Student: The target is cyclic diguanosine monophosphate-binding protein: MTDSHAERRRFKRIAFDAKTDVKQGDNSWKVQLVDLSLKGLLIEKPERWSADPAQPFEVDIRLSSDVHVKMDVEMTHDHNQQLGFVCRHIGLESISHLRRLIELNLGDPAELDRELAALIEL

The starting nanobody is: EVQLVESGGGLVKPGGSLRLSCAASGFTFIPLAMAWFRQAPGKEREFVSLIVDDGRTYYADSVKGRFTISRDNAKNSLYLQMNSLRAEDTAVYYCAALILRRVGSGYQLVSVWGQGTLVTVSS

Computed backbone of the complex, before any changes:
């Protein structure tokens, strides 16, 4: 039980502690990752946010020293000081890293069911 | 173009069995996950069962022990074996899949849905 909790906490901490850059054109923001899934991400809205929500963004999430998740995304909502994005383009290496991370973060089959089912409905 | 076509729905008495099929075509990679959802009249669509590409399966609590999901990758088909059917299982059943669709030099994870097949459980 304790090993399971510690293992899940480490993977969740890595995902949310990960250095995350969001770019649009010449603009770049270092952002706090709130949530990460196979179809997109949720971040805390940066203080100096001056982006065109109708144009695409580039995201680079550094999971470790040499492991990156890179994706092209579109903004889906700006609500409650959080910004939501859906992934429009991702490479095979990045999606492999994301999938592995999601699988390792989900320790309960019922939570996995809900996450995958929610992704299908999106 | 990816297509999902359900079949096997029908009228069945309580306690009976039915097997749903979903024929899938048009994808480059096997889907990351395939699933069954259902929608009863006047209710929101709800999750029934899911199978991951590595073979792991998951079920809603309401169907555990009665329903079995399976997939035949050689035939690109998804199945739902439904046993011990009850009136509350009456619904339109939908097949769905999470697939990788090529976009330029990369990919996009998208969902594909079938049109549904009606299951009616009635005395």
């Amino acid at each position: 039980m304790t090993d399971s909790h510690a293992e899940r906490r480490r993977f969740k901490r890595i995902a949310f502690d990960a250095k995350t850059d969001v770019k649009q054109g010449d603009n770049s923001w270092k952002v706090q990752l709130v949530d990460l899934s196979l179809k997109g991400l949720l971040i805390e809205k940066p203080e100096r946010w001056s982006a065109d929500p109708a144009q695409p963004f580039e995201v680079d999430i550094r999971l470790s020293s040499d492991v990156h998740v890179k994706m092209d995304v579109e903004m889906t909502h700006d609500h409650n000081q959080q910004l939501g994005f859906v992934c429009r383009h991702i490479g095979l290496e990045s999606i492999s890293h994301l999938r592995r991370l999601i699988e390792l973060n989900l320790g309960d089959p019922a939570e996995l069911d809900r996450e995958l089912a929610a992704l299908i409905e999106l | 173009e990816v297509q999902l076509v359900e079949s096997g729905g029908g009228l069945v008495k309580p306690g009976g069995s039915l097997r749903l099929s979903c024929a899938a075509s048009g994808f480059t990679f096997i889907p990351l996950a395939m699933a069954w959802f259902r929608q009863a009249p006047g209710k929101e669509r709800e999750f029934v069962s899911l199978i991951v590409d590595d073979g792991r399966t998951y079920y809603a609590d309401s169907v555990k022990g009665r329903f079995t999901i399976s997939r035949d990758n050689a035939k690109n088909s998804l199945y739902l074996q439904m046993n011990s059917l009850r009136a509350e299982d009456t619904a339109v059943y939908y097949c769905a899949a999470l697939i990788l669709r090529r976009v330029g030099s990369g990919y996009q994870l998208v969902s594909v849905w079938g049109q549904g097949t009606l299951v009616t459980v009635s005395s």

Tutor: Every structure and outcome here comes from computation, not from measurement in an assay.

Student: Numbering each chain sequentially, how would aspartate in place of the binder's Gln108 change the interaction?

Tutor: It is predicted to weaken it. Gln108, in CDR3, rests against the target's Arg88. An acid might seem a natural partner for arginine, but the variant has no reliable modelled placement, so the cause is unclear. The starting design remains the current lead.

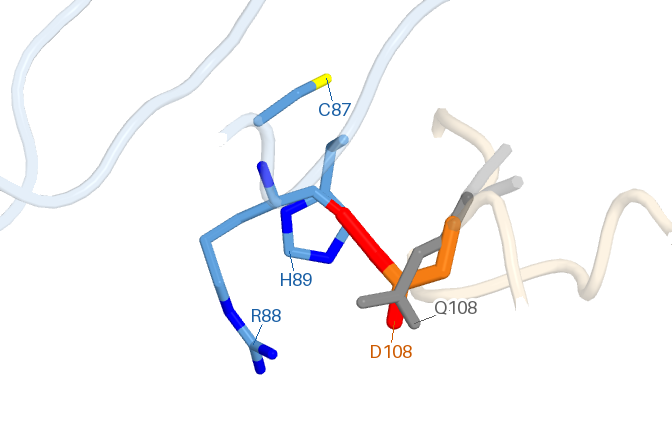
Aspartate (orange) in place of Gln108 (gray), with target residues Cys87, Arg88 and His89 in blue. Throughout, dashed lines are the polar contacts of just the one model drawn; the text goes by what most predictions agree on, which may be fewer bonds.

Student: Do threonine in place of Gly106 and glutamate in place of Gln108 together tighten or loosen the complex?

Tutor: They loosen the modelled complex. Gly106 makes a backbone hydrogen bond to target His89, next to Gln108's partner Arg88, and the new contacts are uncertain. Both variants with an acid at 108 fare worse, though threonine may share the blame here.

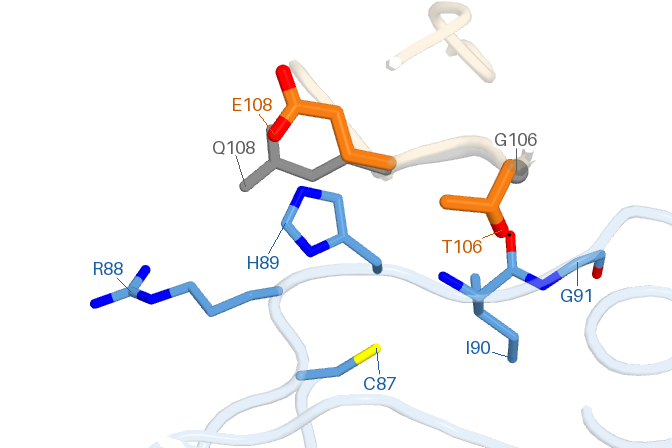
Threonine in place of Gly106 and glutamate in place of Gln108, near target Arg88, His89 and Ile90.

Student: With proline in place of Ala96, does the nanobody bind less or more avidly?

Tutor: Less avidly, by prediction. Ala96, at the base of CDR3, only grazes target Ile120. No dependable arrangement emerges with proline, which lacks a backbone NH and may distort the loop's footing.

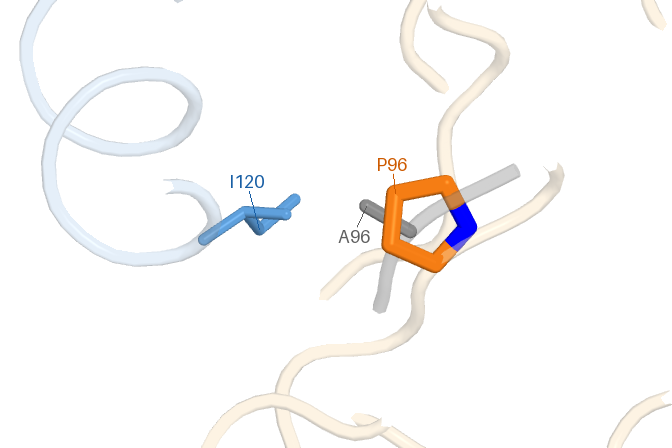
Proline in place of Ala96, near target Ile120.

Student: What do tryptophan in place of Tyr58 and glycine in place of Leu100 do to the interaction?

Tutor: They loosen it in the model. Tyr58, in CDR2, lies against target Pro109 and Asp113, while Leu100, in CDR3, brushes target Leu92 and Ile95. The variant's contacts are unresolved, and either added bulk or a floppier loop could be responsible.

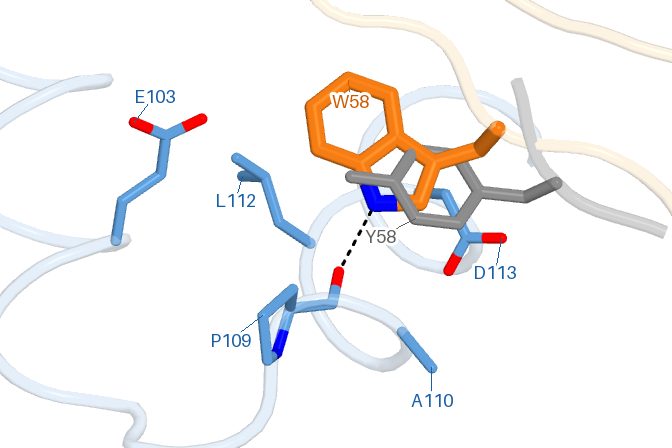
Tryptophan in place of Tyr58, near target Pro109, Ala110 and Asp113.

Student: Would tyrosine in place of Val52 tighten or loosen the grip?

Tutor: Loosen it, the prediction says. Val52, in CDR2, sits against Leu116 on a target helix. A broad, rigid ring may fit poorly there, although there is no trustworthy structure to confirm that.

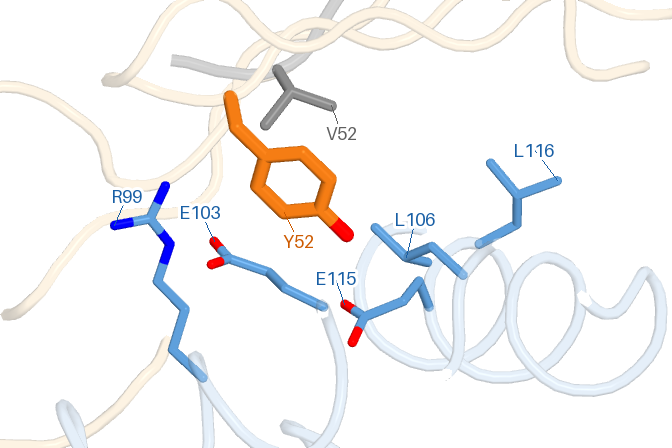
Tyrosine in place of Val52, near target Arg99, Glu103 and Leu116.

Student: Would a variant with glutamate in place of Val52 and glycine in place of Ser111 bind less well than the current lead?

Tutor: No, it is predicted to bind better. Glu52 keeps the contact with target Leu116 and adds a salt bridge to Arg99, despite lying near the target's acidic Glu103 and Asp113. In CDR3, glycine gives up serine's hydrogen bonds to target Lys39 and the backbone of Leu119 and Ile120.

Other contacts shift too: binder Leu98 reaches target Leu116, and binder Arg45 loses its salt bridge to target Glu121. Neither substitution can be credited alone, and both carry forward.

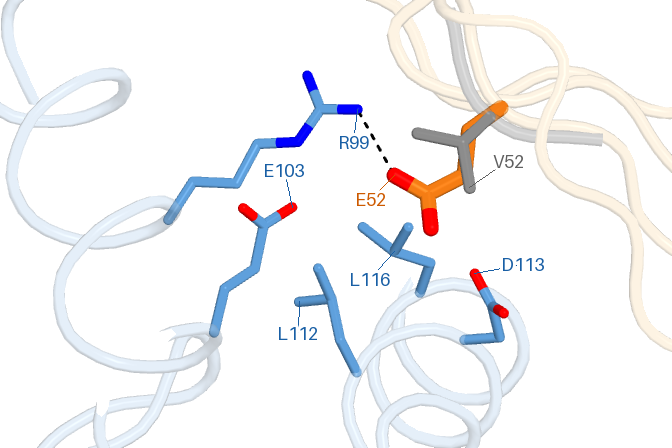
Glutamate in place of Val52, near target Arg99, Glu103, Asp113 and Leu116.

Student: How would leucine in place of Gly106 change the interaction?

Tutor: It would greatly strengthen the predicted interaction. In the current lead, Gly106 scarcely reaches target Ile90, whereas leucine settles against Asp72, His89 and Ile90 on the target's strands. It probably buries surface that glycine leaves uncovered. Leu106 is kept.

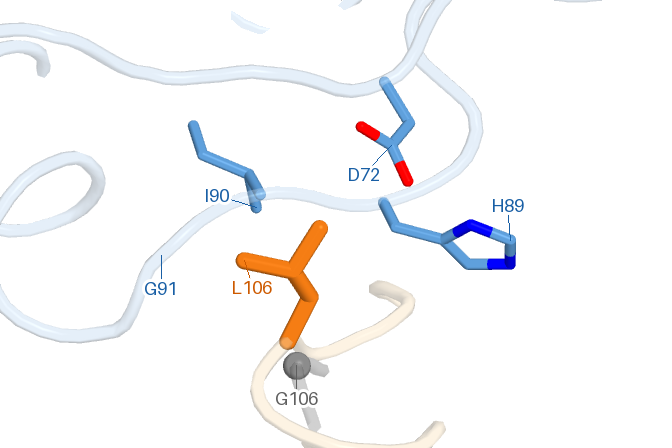
Leucine in place of Gly106, near target Asp72, His89 and Ile90.

Student: Does arginine in place of Glu52 tighten or loosen the complex?

Tutor: It tightens the computed complex. Glutamate pairs with target Arg99 but sits close to Asp113. Arginine forms salt bridges with both target Glu103 and Asp113 and lies along Leu112 and Leu116, which apparently outweighs its own repulsion from Arg99. Arg52 joins the current lead.

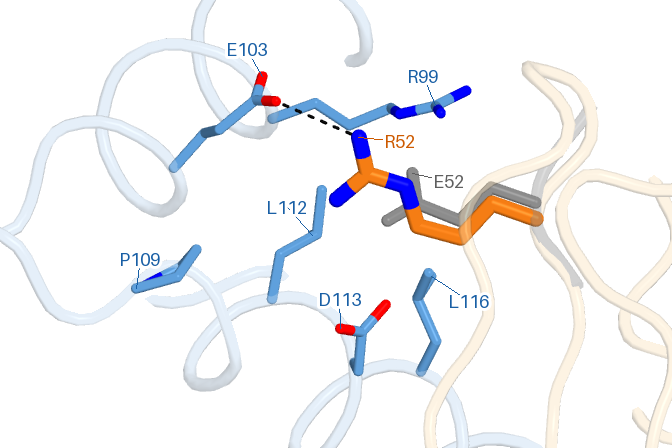
Arginine in place of Glu52, near target Arg99, Glu103, Asp113 and Leu116.

Student: With tryptophan in place of Leu32, is binding less or more avid?

Tutor: Far less avid, as modelled. Leu32, in CDR1, lightly touches target Ile95, Arg99 and Leu116. Tryptophan presses against target Leu38, Ile95 and Arg99, so lack of contact doesn't explain the loss. The ring may be too bulky for the neighboring loops to seat well.

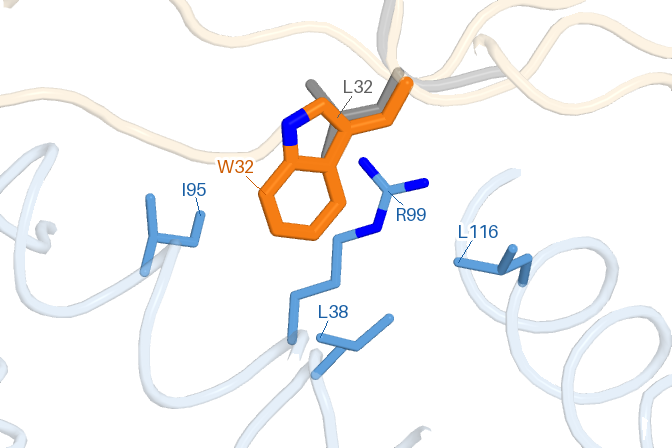
Tryptophan in place of Leu32, near target Leu38, Ile95 and Arg99.

Student: What does asparagine in place of Arg52 do to the interaction?

Tutor: It loosens the predicted interaction. Asparagine offers a hydrogen bond to target Asp113 but loses arginine's salt bridges and its packing against the leucines. Binder Asp54 gains a salt bridge to target Arg99, seemingly too little to compensate.

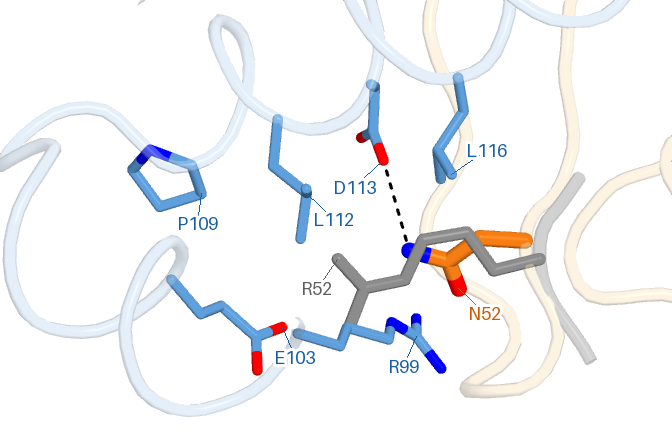
Asparagine in place of Arg52, near target Arg99, Glu103 and Asp113.

Student: Would alanine in place of Leu50 tighten or loosen the grip?

Tutor: It is expected to loosen it sharply. Leu50, in CDR2, covers Asp113, Leu116 and Ala117 on the target helix. The alanine variant cannot be placed with confidence, but a methyl group plausibly leaves a hollow in this part of the interface.

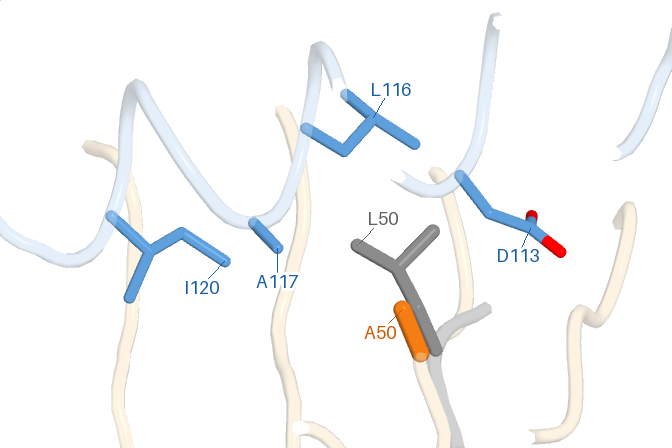
Alanine in place of Leu50, near target Asp113, Leu116 and Ala117.

Student: Would a variant with serine in place of Leu98 bind less well than the current lead?

Tutor: Yes, much less well in the prediction. Leu98, in CDR3, nestles among target Leu116, Leu119 and Ile120. Serine retains only Ile120, and the binder's Trp113 loses touch with target Glu121. A small polar side chain seems a poor cover for this hydrophobic patch.

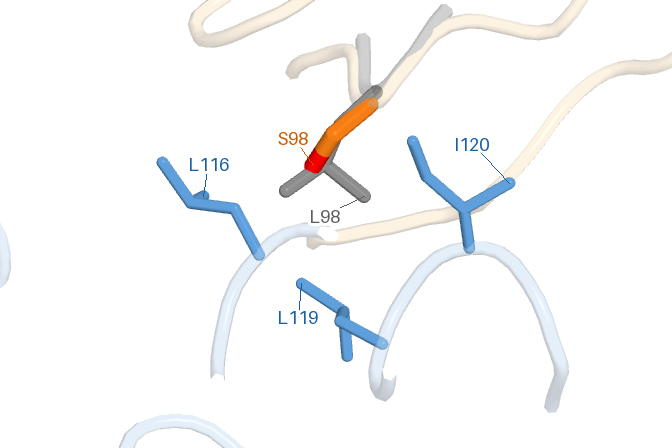
Serine in place of Leu98, near target Leu116, Leu119 and Ile120.

Student: How would serine in place of Arg52 change the interaction?

Tutor: It would weaken the modelled interaction. Serine only skims target Arg99, Asp113 and Leu116, and arginine's salt bridges disappear. Binder Arg56 also ends up near the like-charged target Arg99. Together with the asparagine trial, this suggests that position 52 benefits from reach and positive charge.

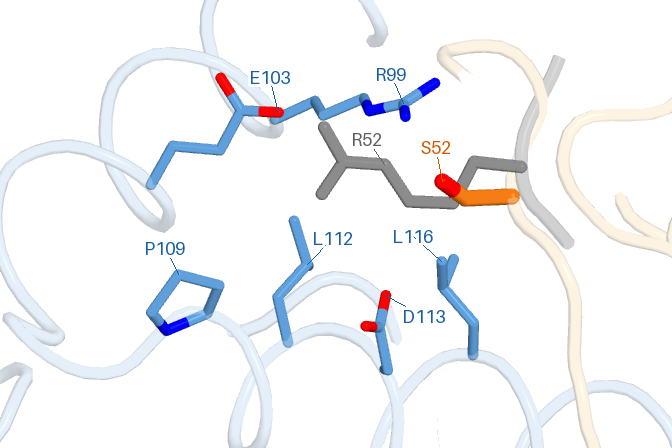
Serine in place of Arg52, near target Arg99, Asp113 and Leu116.

Student: Does histidine in place of Tyr58 tighten or loosen the complex?

Tutor: Neither; the modelled complex holds about as well. Tyrosine spans target Ala110, Asp113 and Arg114, while the smaller ring keeps just Asp113, so the other contacts appear to add little. The current lead keeps Tyr58.

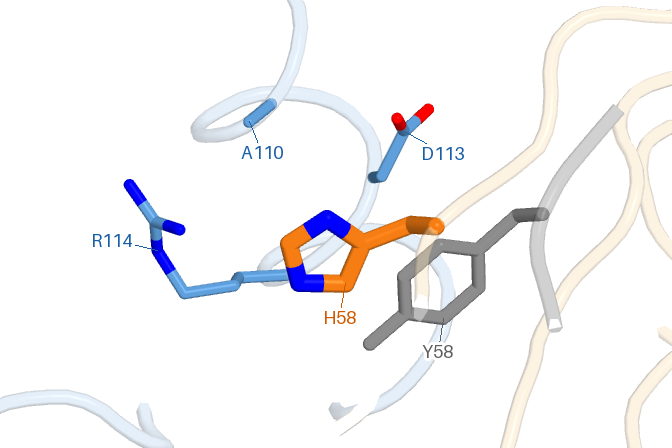
Histidine in place of Tyr58, near target Ala110, Asp113 and Arg114.

Student: With tryptophan in place of Ala96, does the nanobody bind less or more avidly?

Tutor: Far less avidly, by prediction. Alanine sits just within reach of target Ile120, and tryptophan yields no convincing complex. There may be little room at the loop's base, since a light contact need not mean an empty pocket.

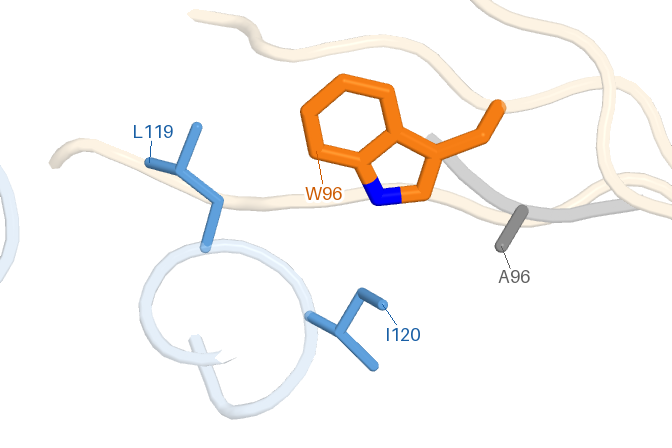
Tryptophan in place of Ala96, near target Leu119 and Ile120.

Student: What does phenylalanine in place of Tyr58 do to the interaction?

Tutor: Nothing notable; the predicted interaction holds. Phenylalanine meets target Ala110, Asp113 and Arg114 just as tyrosine does, which suggests that the hydroxyl is dispensable. The current lead is unchanged.

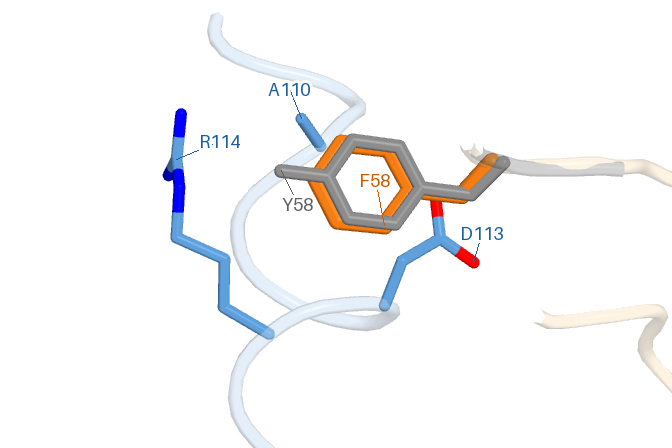
Phenylalanine in place of Tyr58, near target Ala110, Asp113 and Arg114.

Student: Would phenylalanine in place of Tyr107, together with histidine in place of Gly111, tighten or loosen the grip?

Tutor: Loosen it considerably, in the model. Phe107 preserves tyrosine's backbone hydrogen bond with target Ile90 and its contact with Leu92. Where glycine hardly touches the target, His111 bonds to the backbone of Ile120 and leans on Ile120 and Leu122, while binder Leu98 loses target Leu116. Histidine may be wedging the helix away, but this trial cannot separate the substitutions.

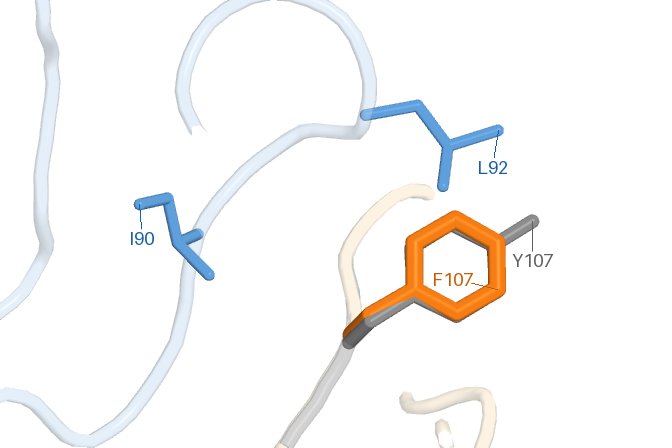
Phenylalanine in place of Tyr107, near target Ile90 and Leu92.

Student: Would a variant with leucine in place of Gly111 bind less well than the current lead?

Tutor: Yes, its predicted binding is far weaker. Glycine lies lightly against target Leu119 and Ile120, and leucine gives no reliable arrangement despite those hydrophobic neighbors. Since this substitution comes alone, it supports the inference that position 111 has little room for bulk.

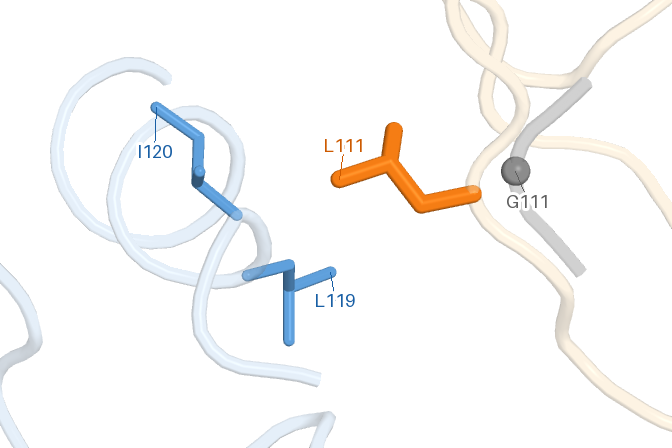
Leucine in place of Gly111, near target Leu119 and Ile120.

Student: Which design comes out best overall?

Tutor: The one with arginine in place of Val52, leucine in place of Gly106 and glycine in place of Ser111. It is predicted to bind far better than the starting design, and its interface is modelled with confidence.

Its sequence is: EVQLVESGGGLVKPGGSLRLSCAASGFTFIPLAMAWFRQAPGKEREFVSLIRDDGRTYYADSVKGRFTISRDNAKNSLYLQMNSLRAEDTAVYYCAALILRRVGSLYQLVGVWGQGTLVTVSS

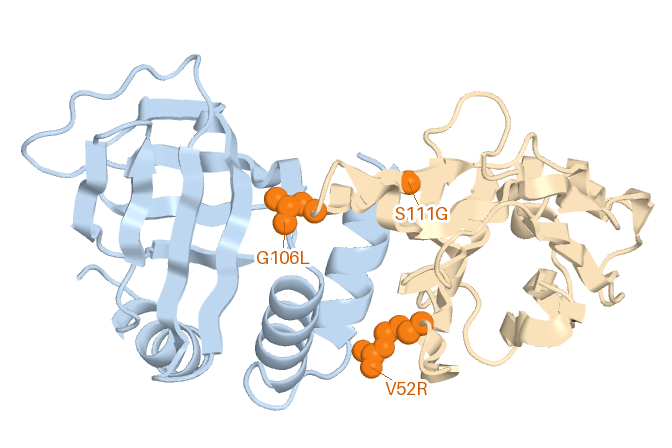
The whole final complex, with the target pale blue, the binder pale orange and the positions changed from the start as orange spheres.

Student: What does this target want from a binder?

Tutor: The predictions favor a hydrophobic cover for the target helix bearing Leu116, Ala117, Leu119 and Ile120. The binder's Leu50 and Leu98 are central to it, flanked by the framework rings of Phe37, Phe47 and Trp113, which these trials leave untested. Beside that patch, the predictions favor a long, positive side chain at binder position 52 that reaches target Glu103 and Asp113, while binder Asp53 pairs with target Arg99. On the target's strands, they favor leucine at binder position 106 against His89 and Ile90, next to the backbone hydrogen bond from binder Tyr107. Position 58 accepts tyrosine, phenylalanine or histidine about equally.

The binder changes they disfavor are small replacements for Leu50 or Leu98, short polar residues or tyrosine at 52, proline at 96 and, more tentatively, an acid at 108. They also strongly disfavor added bulk at 32, 96 and 111, where the best design touches the target only lightly.